Designing a Minibinder Against SufU: A Residue-by-Residue Walkthrough

How does a small protein hold a surface that is greasy and acidic at once? The target is SufU, a zinc-dependent sulfurtransferase that helps build iron-sulfur clusters. At this site, one target helix offers Leu4, Leu7, Tyr8 and Val11, but Glu10, Glu14 and Glu17 sit close by, as do Asp76, Asp105 and Asp109 from elsewhere on the target. The N-terminal residues Met1 to Asp3 lie at one edge. A binder needs nonpolar side chains for the greasy strip and polar or positive ones for its rim. The structures and the binding outcomes here all come from computation; nobody has measured them.

Target sequence: MSDLNQLYSEVIMEHYENSPHRRELKDATHKERGHNPLCGDDITIYLKMNGDIIEDASFTGHGCAISQASTSMMIDLIKGKDKKEALRLVQEFIDMIHKKDVNLDELGDAQVLHGVSDFPARVKCALLAWKTLQEIL

Starting binder, 90 residues: DKVKKKLEKYNGKDLVYGLGILLQLKEEYDEAESYEDKLELLKQMIKLVKIMKKVADKDKKKYKRIRKVLDKVLKEFKDEKKEVEKILNQ

This is the structural model for those sequences.
């Protein structure tokens, strides 16, 4: 079943190529840069907060397919959520990547990245956006 | 069972979500102890890939590479299903 790995790669690639979240957010209330020197990933997360609610979010920068797809999936998951719920989901994602038992259904599309835990060099790529969000919130 | 319920609700709109279901079915397939269970999982995997392919066919430019790989995956699963059926008929 080797073609399943190719399907995984192609679906991940298409997701980041078509992300509506890759844009600068003019009225951002918060922004934070995340950088992974190991693979050269360099992303900036933009948030528009209304009180505790994440009203809008976006990202810019450069990175491998995994880091950009992970960023896009994170934004899909957290938009419209309050800070507390977003941080809970971030911890759940981090736990998933570290091979802990989590409720995969709560992570939406990001659950597809469960398989990255088998590739230690890619773990930091998958986590970059989520760790950066923790620094903002 | 949770995976089966997710498959029943899946309408194809989100190919990443569909891929997630497929990966969970593949784990169950690899862990299945009987060829009867393996056959049932392959039927579910084939059904899921067909749903994903219908969605990808709606935008052939956007999904050109994905469509080609879905065809390969579908053939691979159908060939595996035939092998499991042969074993069960021995």
């Amino acid at each position: 079943m080797s073609d399943l790995n190719q399907l995984y790669s192609e679906v991940i690639m298409e997701h980041y190529e078509n992300s509506p979240h890759r844009r600068e957010l003019k009225d951002a209330t918060h922004k934070e840069r995340g950088h992974n020197p190991l693979c050269g990933d360099d992303i900036t997360i933009y948030l528009k907060m209304n009180g505790d609610i994440i009203e809008d979010a976006s990202f810019t920068g450069h990175g491998c397919a995994i880091s950009q797809a992970s960023t896009s999936m994170m934004i899909d998951l957290i938009k419209g959520k309050d800070k507390k719920e977003a941080l809970r989901l971030v911890q759940e994602f981090i736990d998933m990547i570290h091979k802990k038992d989590v409720n995969l259904d709560e992570l939406g599309d990001a659950q597809v990245l469960h398989g990255v835990s088998d590739f230690p060099a890619r773990v930091k790529c998958a986590l970059l956006a989520w760790k950066t969000l923790q620094e903002i919130l | 069972d949770k995976v089966k319920k997710k498959l029943e609700k899946y309408n194809g709109k989100d190919l990443v979500y569909g891929l997630g279901i497929l990966l969970q079915l593949k784990e169950e397939y690899d862990e299945a102890e009987s060829y009867e269970d393996k056959l049932e999982l392959l039927k579910q995997m084939i059904k899921l890939v067909k749903i994903m392919k219908k969605v990808a066919d709606k935008d052939k430019k956007k999904y050109k590479r994905i469509r080609k790989v879905l065809d390969k995956v579908l053939k691979e699963f159908k060939d595996e299903k035939k092998e499991v059926e042969k074993i069960l008929n021995q």

The starting binder uses mainly its helices 2 and 4, plus the loops before them. Each variant is compared with the baseline, the best design so far.

1. Q: The first variant is Asp14Ser/Leu19Ile/Val69Tyr, in the loop before helix 2, in helix 2 and in helix 4. What happens to binding? A: The combination is predicted to be beneficial and becomes the baseline. Asp14 sat near target Asp109, a like charge; Ser14 rests on Gly108. Ile19 keeps Leu7 and Tyr8 but gives up Val11 and Val112. Val69 touched Gln6 and Leu7, while Tyr69 adds Ser2, Glu10 and a hydrogen bond to the backbone of Asp3. Tyrosine's larger, partly polar side chain may help, but the pose also shifts and the three substitutions are not separated.

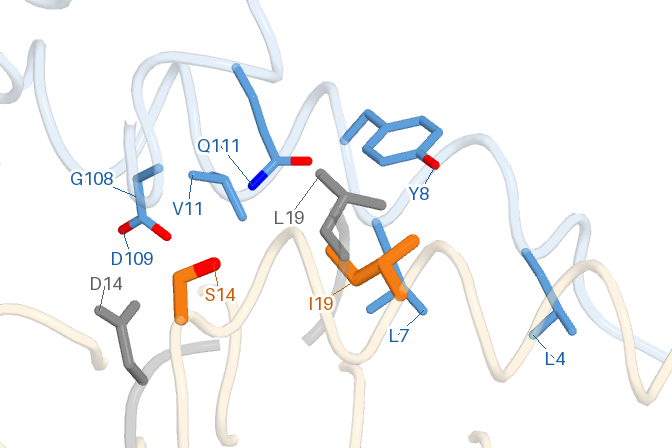
Old side chains are gray, new ones orange and target residues blue: Leu19Ile and Asp14Ser near Leu7, Tyr8, Gly108 and Asp109. In every panel, a dashed line is a polar contact in that particular model; the text follows the consensus of the predictions, so the two can differ.

2. Q: In helix 2, the next variant is Leu15Phe/Ile19Val/Leu22Arg/Leu23His. How does it compare? A: It is predicted to be strongly deleterious, so the baseline stays. Leu15 made a backbone hydrogen bond to Asp109, Ile19 covered Leu7 and Tyr8, Leu22 met Leu4, and Leu23 met Leu4, Asn5 and Tyr8. The model finds no reliable placement for the variant. Putting a charged Arg22 against nonpolar Leu4 is one likely problem among four changes.

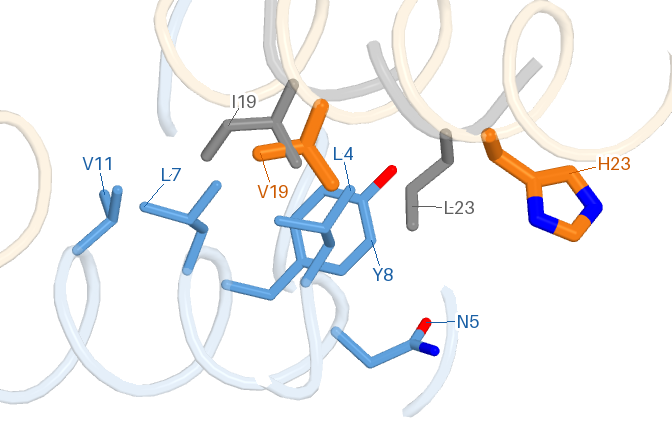
Ile19Val and Leu23His, with the variant laid onto the earlier design's pose, near target Leu4, Leu7 and Tyr8.

3. Q: What follows from Leu15Pro/Val16Met/Ile19Phe in helix 2 with Arg65Lys in helix 4? A: Computed binding goes down sharply, and the baseline is kept. Val16 had packed against Tyr8, Val11, Asp109, Gln111 and Val112, and Arg65 had paired with Glu10 and Glu17. None of this can be traced in the variant, whose docked arrangement is unreliable. Lys65 keeps the positive charge, so loss of charge there is an unlikely explanation; the larger side chains at 16 and 19 may fit less well.

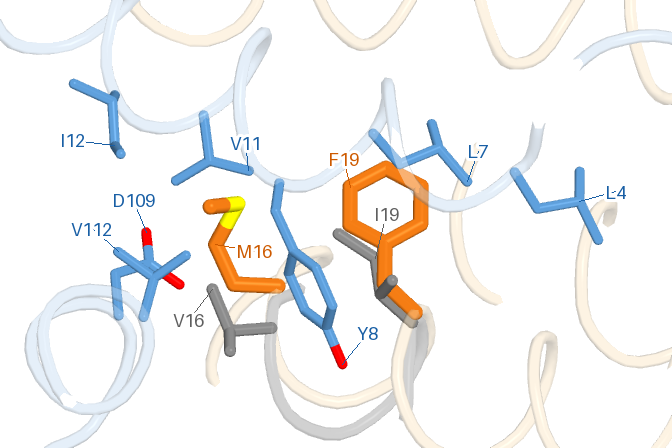
Val16Met and Ile19Phe, with the variant laid onto the earlier design's pose, near target Leu7, Tyr8, Val11 and Val112.

4. Q: The next variant is Val16Met/Lys62Arg/Leu70Lys/Glu76Tyr, spanning helix 2, a loop and helix 4. Does it help or hurt? A: It is expected to hurt badly, and the baseline does not change. Lys62 had a salt bridge with Asp76, Leu70 lay on Leu7, and Glu76 hydrogen-bonded to Ser2. The new pose is too uncertain to read. Lys70 would place a charge against greasy Leu7, a plausible cost, though the other three changes could matter as much.

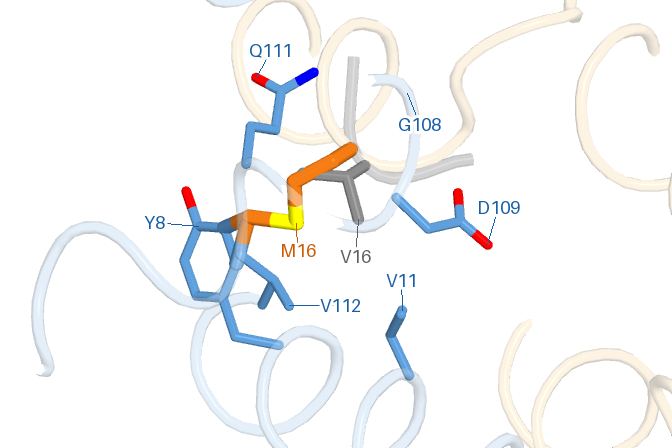
Val16Met near target Tyr8, Val11, Asp109, Gln111 and Val112.

5. Q: What does Ser14Asp do alone, in the loop before helix 2? A: The predicted effect is neutral, and the baseline stays. Both side chains rest on target Gly108. The returning negative charge seems to cost little here, which suggests that Ser14 was not the main source of the first variant's gain.

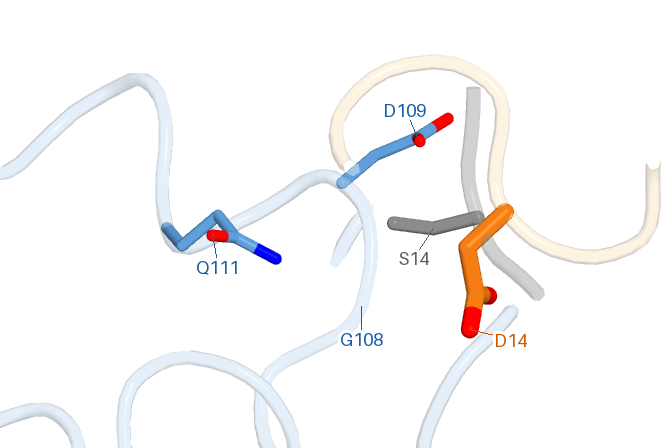
Ser14Asp near target Gly108, Asp109 and Gln111.

6. Q: Helix 4 takes three positive residues in Ile66Lys/Lys72Arg/Glu76Arg. Where does binding go? A: Predicted affinity falls steeply, leaving the baseline in place. Ile66 had packed on Leu7 and made a backbone hydrogen bond to Glu14, Lys72 only grazed Ser2, and Glu76 held Met1 and Ser2. No dependable interface is modelled for the variant. Reversing the charge at 76 probably disturbs the hydrogen bonds to Ser2, but its share is unknown.

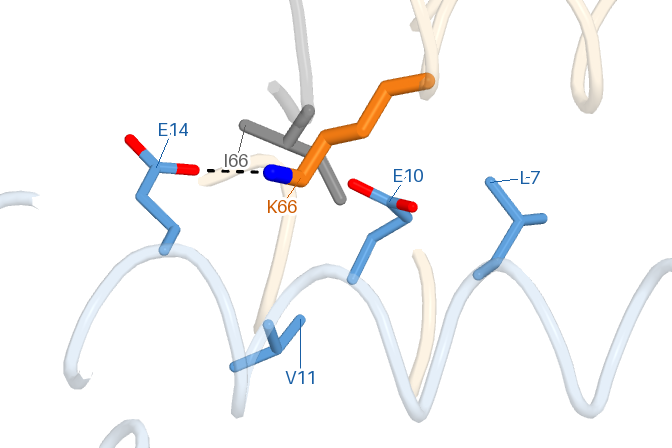
Ile66Lys near target Leu7, Glu10, Val11 and Glu14.

7. Q: What if the same position, near the start of helix 4, changes alone, as Ile66Pro? A: This substitution is predicted to be beneficial, and it joins the baseline. Pro66 gives up Leu7 and the backbone bond to Glu14 but packs on Glu10 and Val11. Elsewhere, Lys13 gains a salt bridge with Asp105 and Tyr63 reaches Asp109, while Val16 loses its backbone bond to Asp109. Proline is still nonpolar, which suits Val11, and the gains nearby may outweigh the losses.

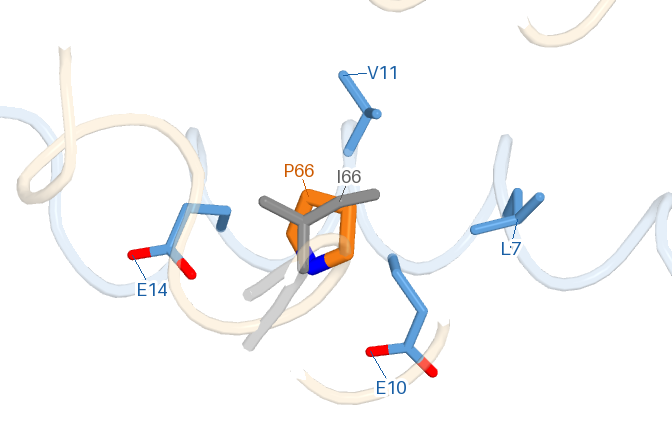
Ile66Pro near target Leu7, Glu10, Val11 and Glu14.

8. Q: In helix 4, how does Tyr69Trp compare, one aromatic for another? A: The predicted effect is negative, plainly so, and Tyr69 remains in the baseline. Trp69 still touches Ser2, Gln6 and Glu10 but loses Leu7 and the hydrogen bond to the backbone of Asp3. Tryptophan is bigger and has no hydroxyl, so aromatic bulk alone probably cannot replace what tyrosine does.

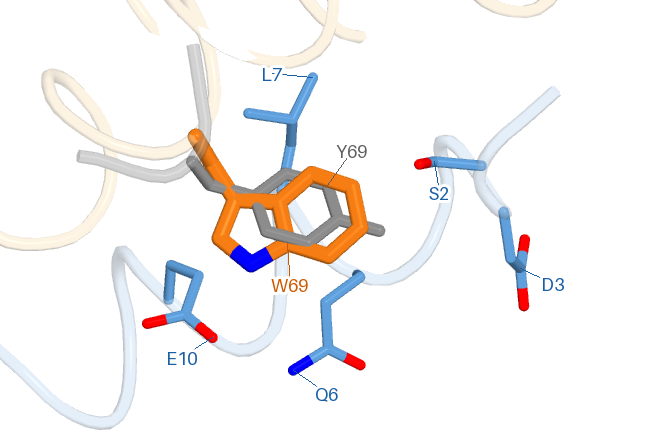
Tyr69Trp near target Ser2, Asp3, Gln6, Leu7 and Glu10.

9. Q: The next variant is Leu22Arg/Tyr63Leu/Leu70Phe, in helix 2, the loop before helix 4, and helix 4. What is its effect? A: Computed binding drops heavily, so the baseline holds. Leu22 had met Leu4, Tyr63 had packed on and hydrogen-bonded to Asp109, and Leu70 had covered Leu7. The variant gives no trustworthy pose. Leu63 cannot offer a side-chain hydrogen bond to Asp109, one likely loss among three changes.

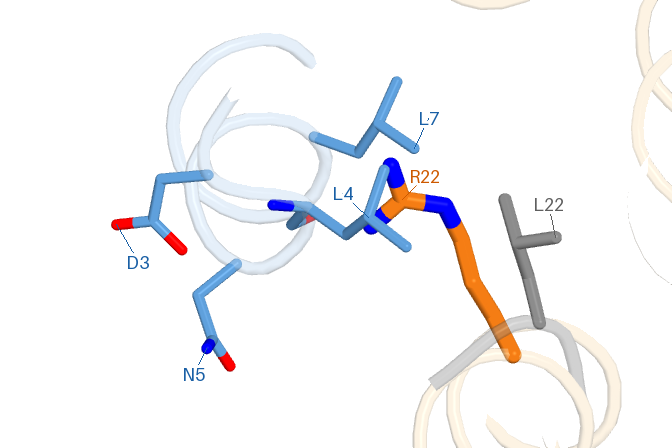
Leu22Arg, with the variant laid onto the earlier design's pose, near target Asp3, Leu4, Asn5 and Leu7.

10. Q: What is the result of Ile19Gly/Tyr29Asn/Tyr63Lys/Arg65Ile? A: It is predicted to be strongly deleterious, and nothing is carried forward. Ile19 had covered Leu7 and Tyr8, Tyr29 had touched Met1, and Arg65 had paired with Glu10 and Glu17 while packing on Met13 and Glu14. The variant's placement cannot be trusted. Ile65 brings no charge to this acidic patch, and Gly19 has almost no side chain, so both may contribute.

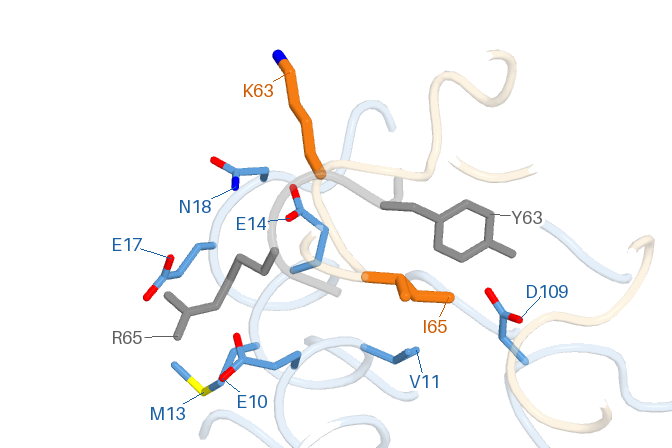
Arg65Ile and Tyr63Lys, with the variant laid onto the earlier design's pose, near target Glu10, Glu14, Glu17 and Asp109.

11. Q: Charge is kept at two of the four positions in Ser14Glu/Leu15Phe/Lys26Arg/Arg65Lys. Is that enough? A: The variant is expected to hurt binding severely, and the baseline stands. Lys26 had packed on Met1 and Leu4, Leu15 made only slight contact with Val11 and Asp109, and Arg65 held its three glutamate neighbors. With no settled pose to inspect, the contacts do not show which change is to blame.

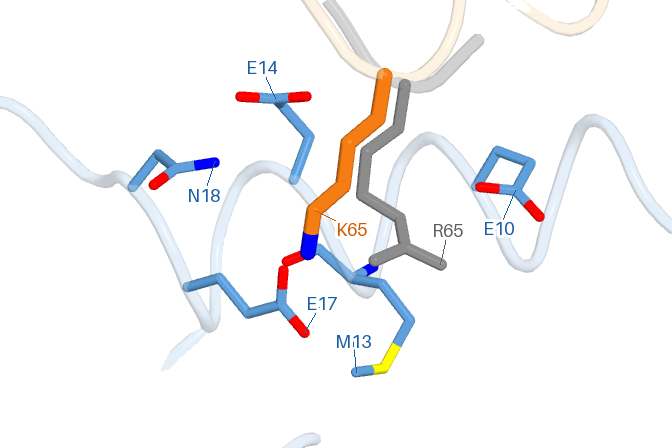
Arg65Lys, with the variant laid onto the earlier design's pose, near target Glu10, Met13, Glu14 and Glu17.

12. Q: What does Val73Ile bring, a slightly larger nonpolar residue in helix 4? A: The change is predicted to be neutral, so Val73 stays in the baseline. Ile73 keeps Leu4 and adds Leu7, as its extra size would allow. Against that, Tyr69 loses Ser2 and Glu76 loses its packing on Met1, which may cancel the gain.

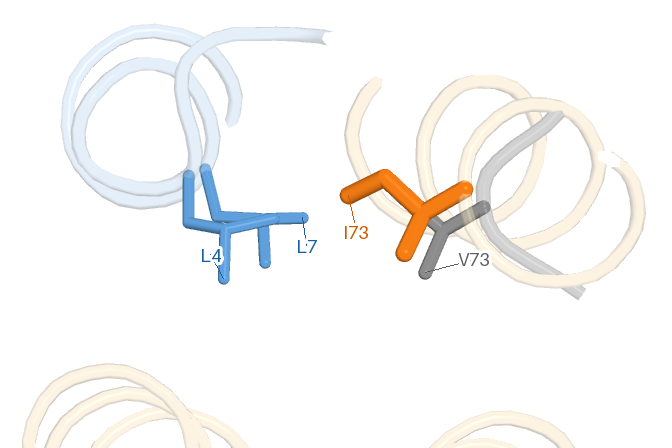
Val73Ile near target Leu4 and Leu7.

13. Q: How does Ile19Leu/Tyr63Lys/Glu80Asp fare, across helix 2, a loop and helix 4? A: Predicted affinity falls by a large margin, and the baseline remains. Leu19 actually touches more, adding Val11 and Val112 to Leu7 and Tyr8. But Lys63 loses Tyr63's contacts with Asp109, and Asp80 loses Met1. The added greasy contact evidently does not make up for the rest; losing Tyr63 may weigh most, though this is not isolated.

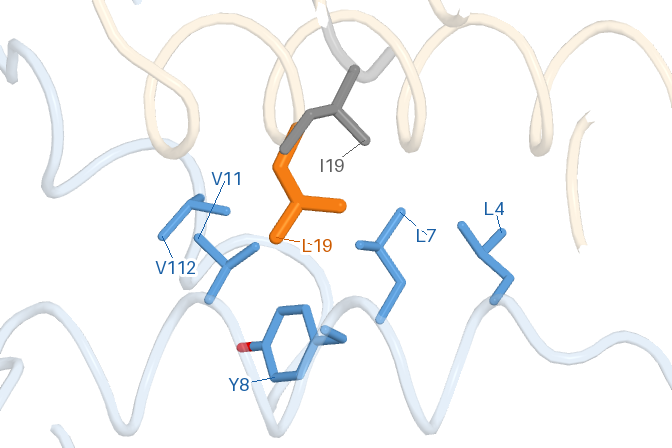
Ile19Leu near target Leu4, Leu7, Tyr8, Val11 and Val112.

14. Q: Next is Val16Met/Tyr17Leu/Leu22Tyr/Lys62Arg. Which way does binding move? A: It moves down, far below the baseline, which is retained. Met16 reaches His114 but loses Val11 and Asp109; Leu17 loses Asp105. Tyr22 gains Asp3 and a hydrogen bond to the backbone of Ser2, while Arg62 keeps its salt bridge with Asp76 but not the one with Asp109. The weaker hold on the acidic rim may explain part of the drop.

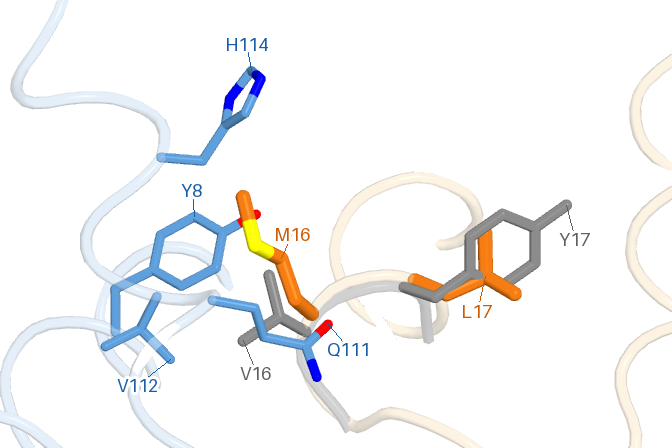
Val16Met and Tyr17Leu, with the old binder laid onto the new pose, near target Tyr8, Gln111, Val112 and His114.

15. Q: The next variant is Asn11Gly/Glu40Lys/Lys62Val/Glu80Met. What is the verdict? A: The set is predicted to be beneficial and becomes the baseline. Positions 11 and 40 have no steady target contact before or after. Val62 gives up salt bridges with Asp76 and Asp109, yet neighboring Lys61 now pairs with Asp76, and Val16 regains its backbone bond to Asp109. Met80 still packs on Met1, as Glu80 did. Lys61 may make up for the charge lost at 62, but credit cannot be divided among the four.

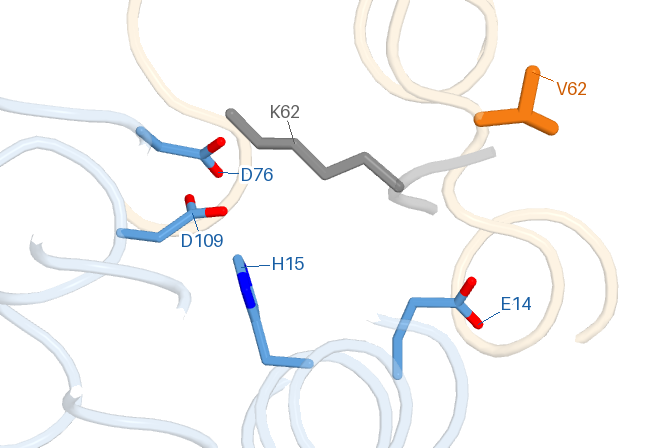
Lys62Val near target Glu14, His15, Asp76 and Asp109.

16. Q: What comes of Leu23Gln/Tyr63Glu/Glu76Asn, in helix 2, a loop and helix 4? A: Computed binding goes down greatly, and the baseline is unchanged. Gln23 gains hydrogen bonds to Asn5 and Tyr8 and still packs on Leu4. Glu63 sits near Asp109, and Asn76 trades Met1 and Ser2 for a hydrogen bond to Asp3. Like charges at Glu63 and Asp109 probably repel, though the other two changes may also count.

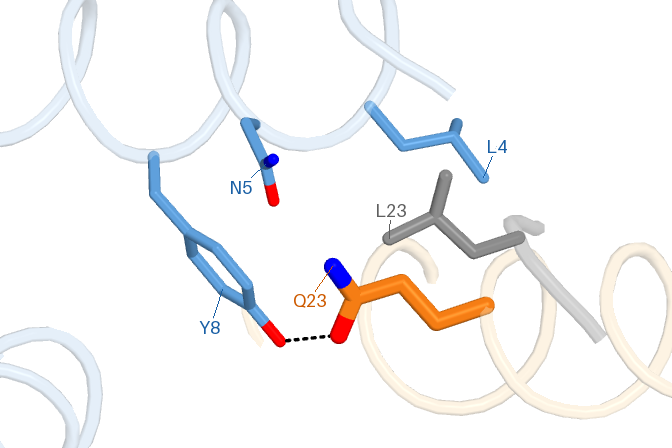
Leu23Gln near target Leu4, Asn5 and Tyr8.

The best design overall is the fifteenth variant, which carries the changes from the first, seventh and fifteenth. It is predicted to bind far better than the starting design, with a confidently modelled interface.

Final binder: DKVKKKLEKYGGKSLVYGIGILLQLKEEYDEAESYEDKLKLLKQMIKLVKIMKKVADKDKKVYKRPRKYLDKVLKEFKDMKKEVEKILNQ

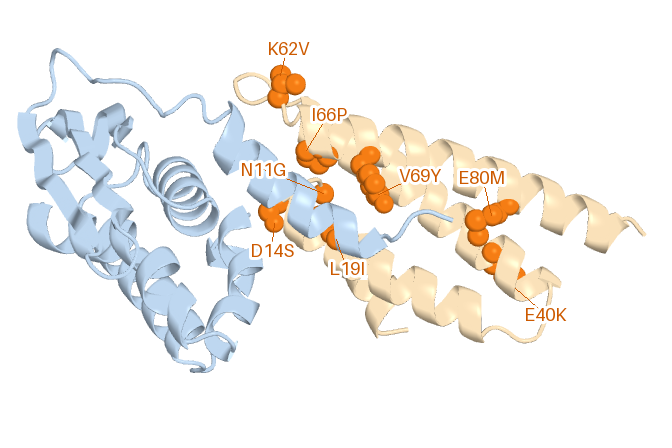
The whole final complex, with the target pale blue, the binder pale orange and the side chains that differ from the start as orange spheres.

What does this target want from a binder? The predictions favor a nonpolar strip from helices 2 and 4, with Val16, Ile19, Leu22, Leu23, Leu70 and Val73 facing Leu4, Leu7, Tyr8 and Val11. Position 73 accepts valine or isoleucine equally well. The other five appear best left alone, since every later variant that altered them scored far worse, but always alongside other changes.

Around the strip, polarity and charge matter. Arg65 faces Glu10, Glu14 and Glu17, and Tyr63 meets Asp109; all variants changing either did badly, again only in combinations. One positive residue near Asp76 seems useful, and Lys61 can fill that role. Glu76 suits the backbone of Ser2, and Met80 can cover Met1.

The firmest lessons come from single substitutions: proline is preferred to isoleucine at 66, tyrosine to tryptophan at 69, and serine and aspartate are interchangeable at 14. The predictions advise against charge facing the leucines, extra negative charge near Asp109, and judging a variant by added contacts alone.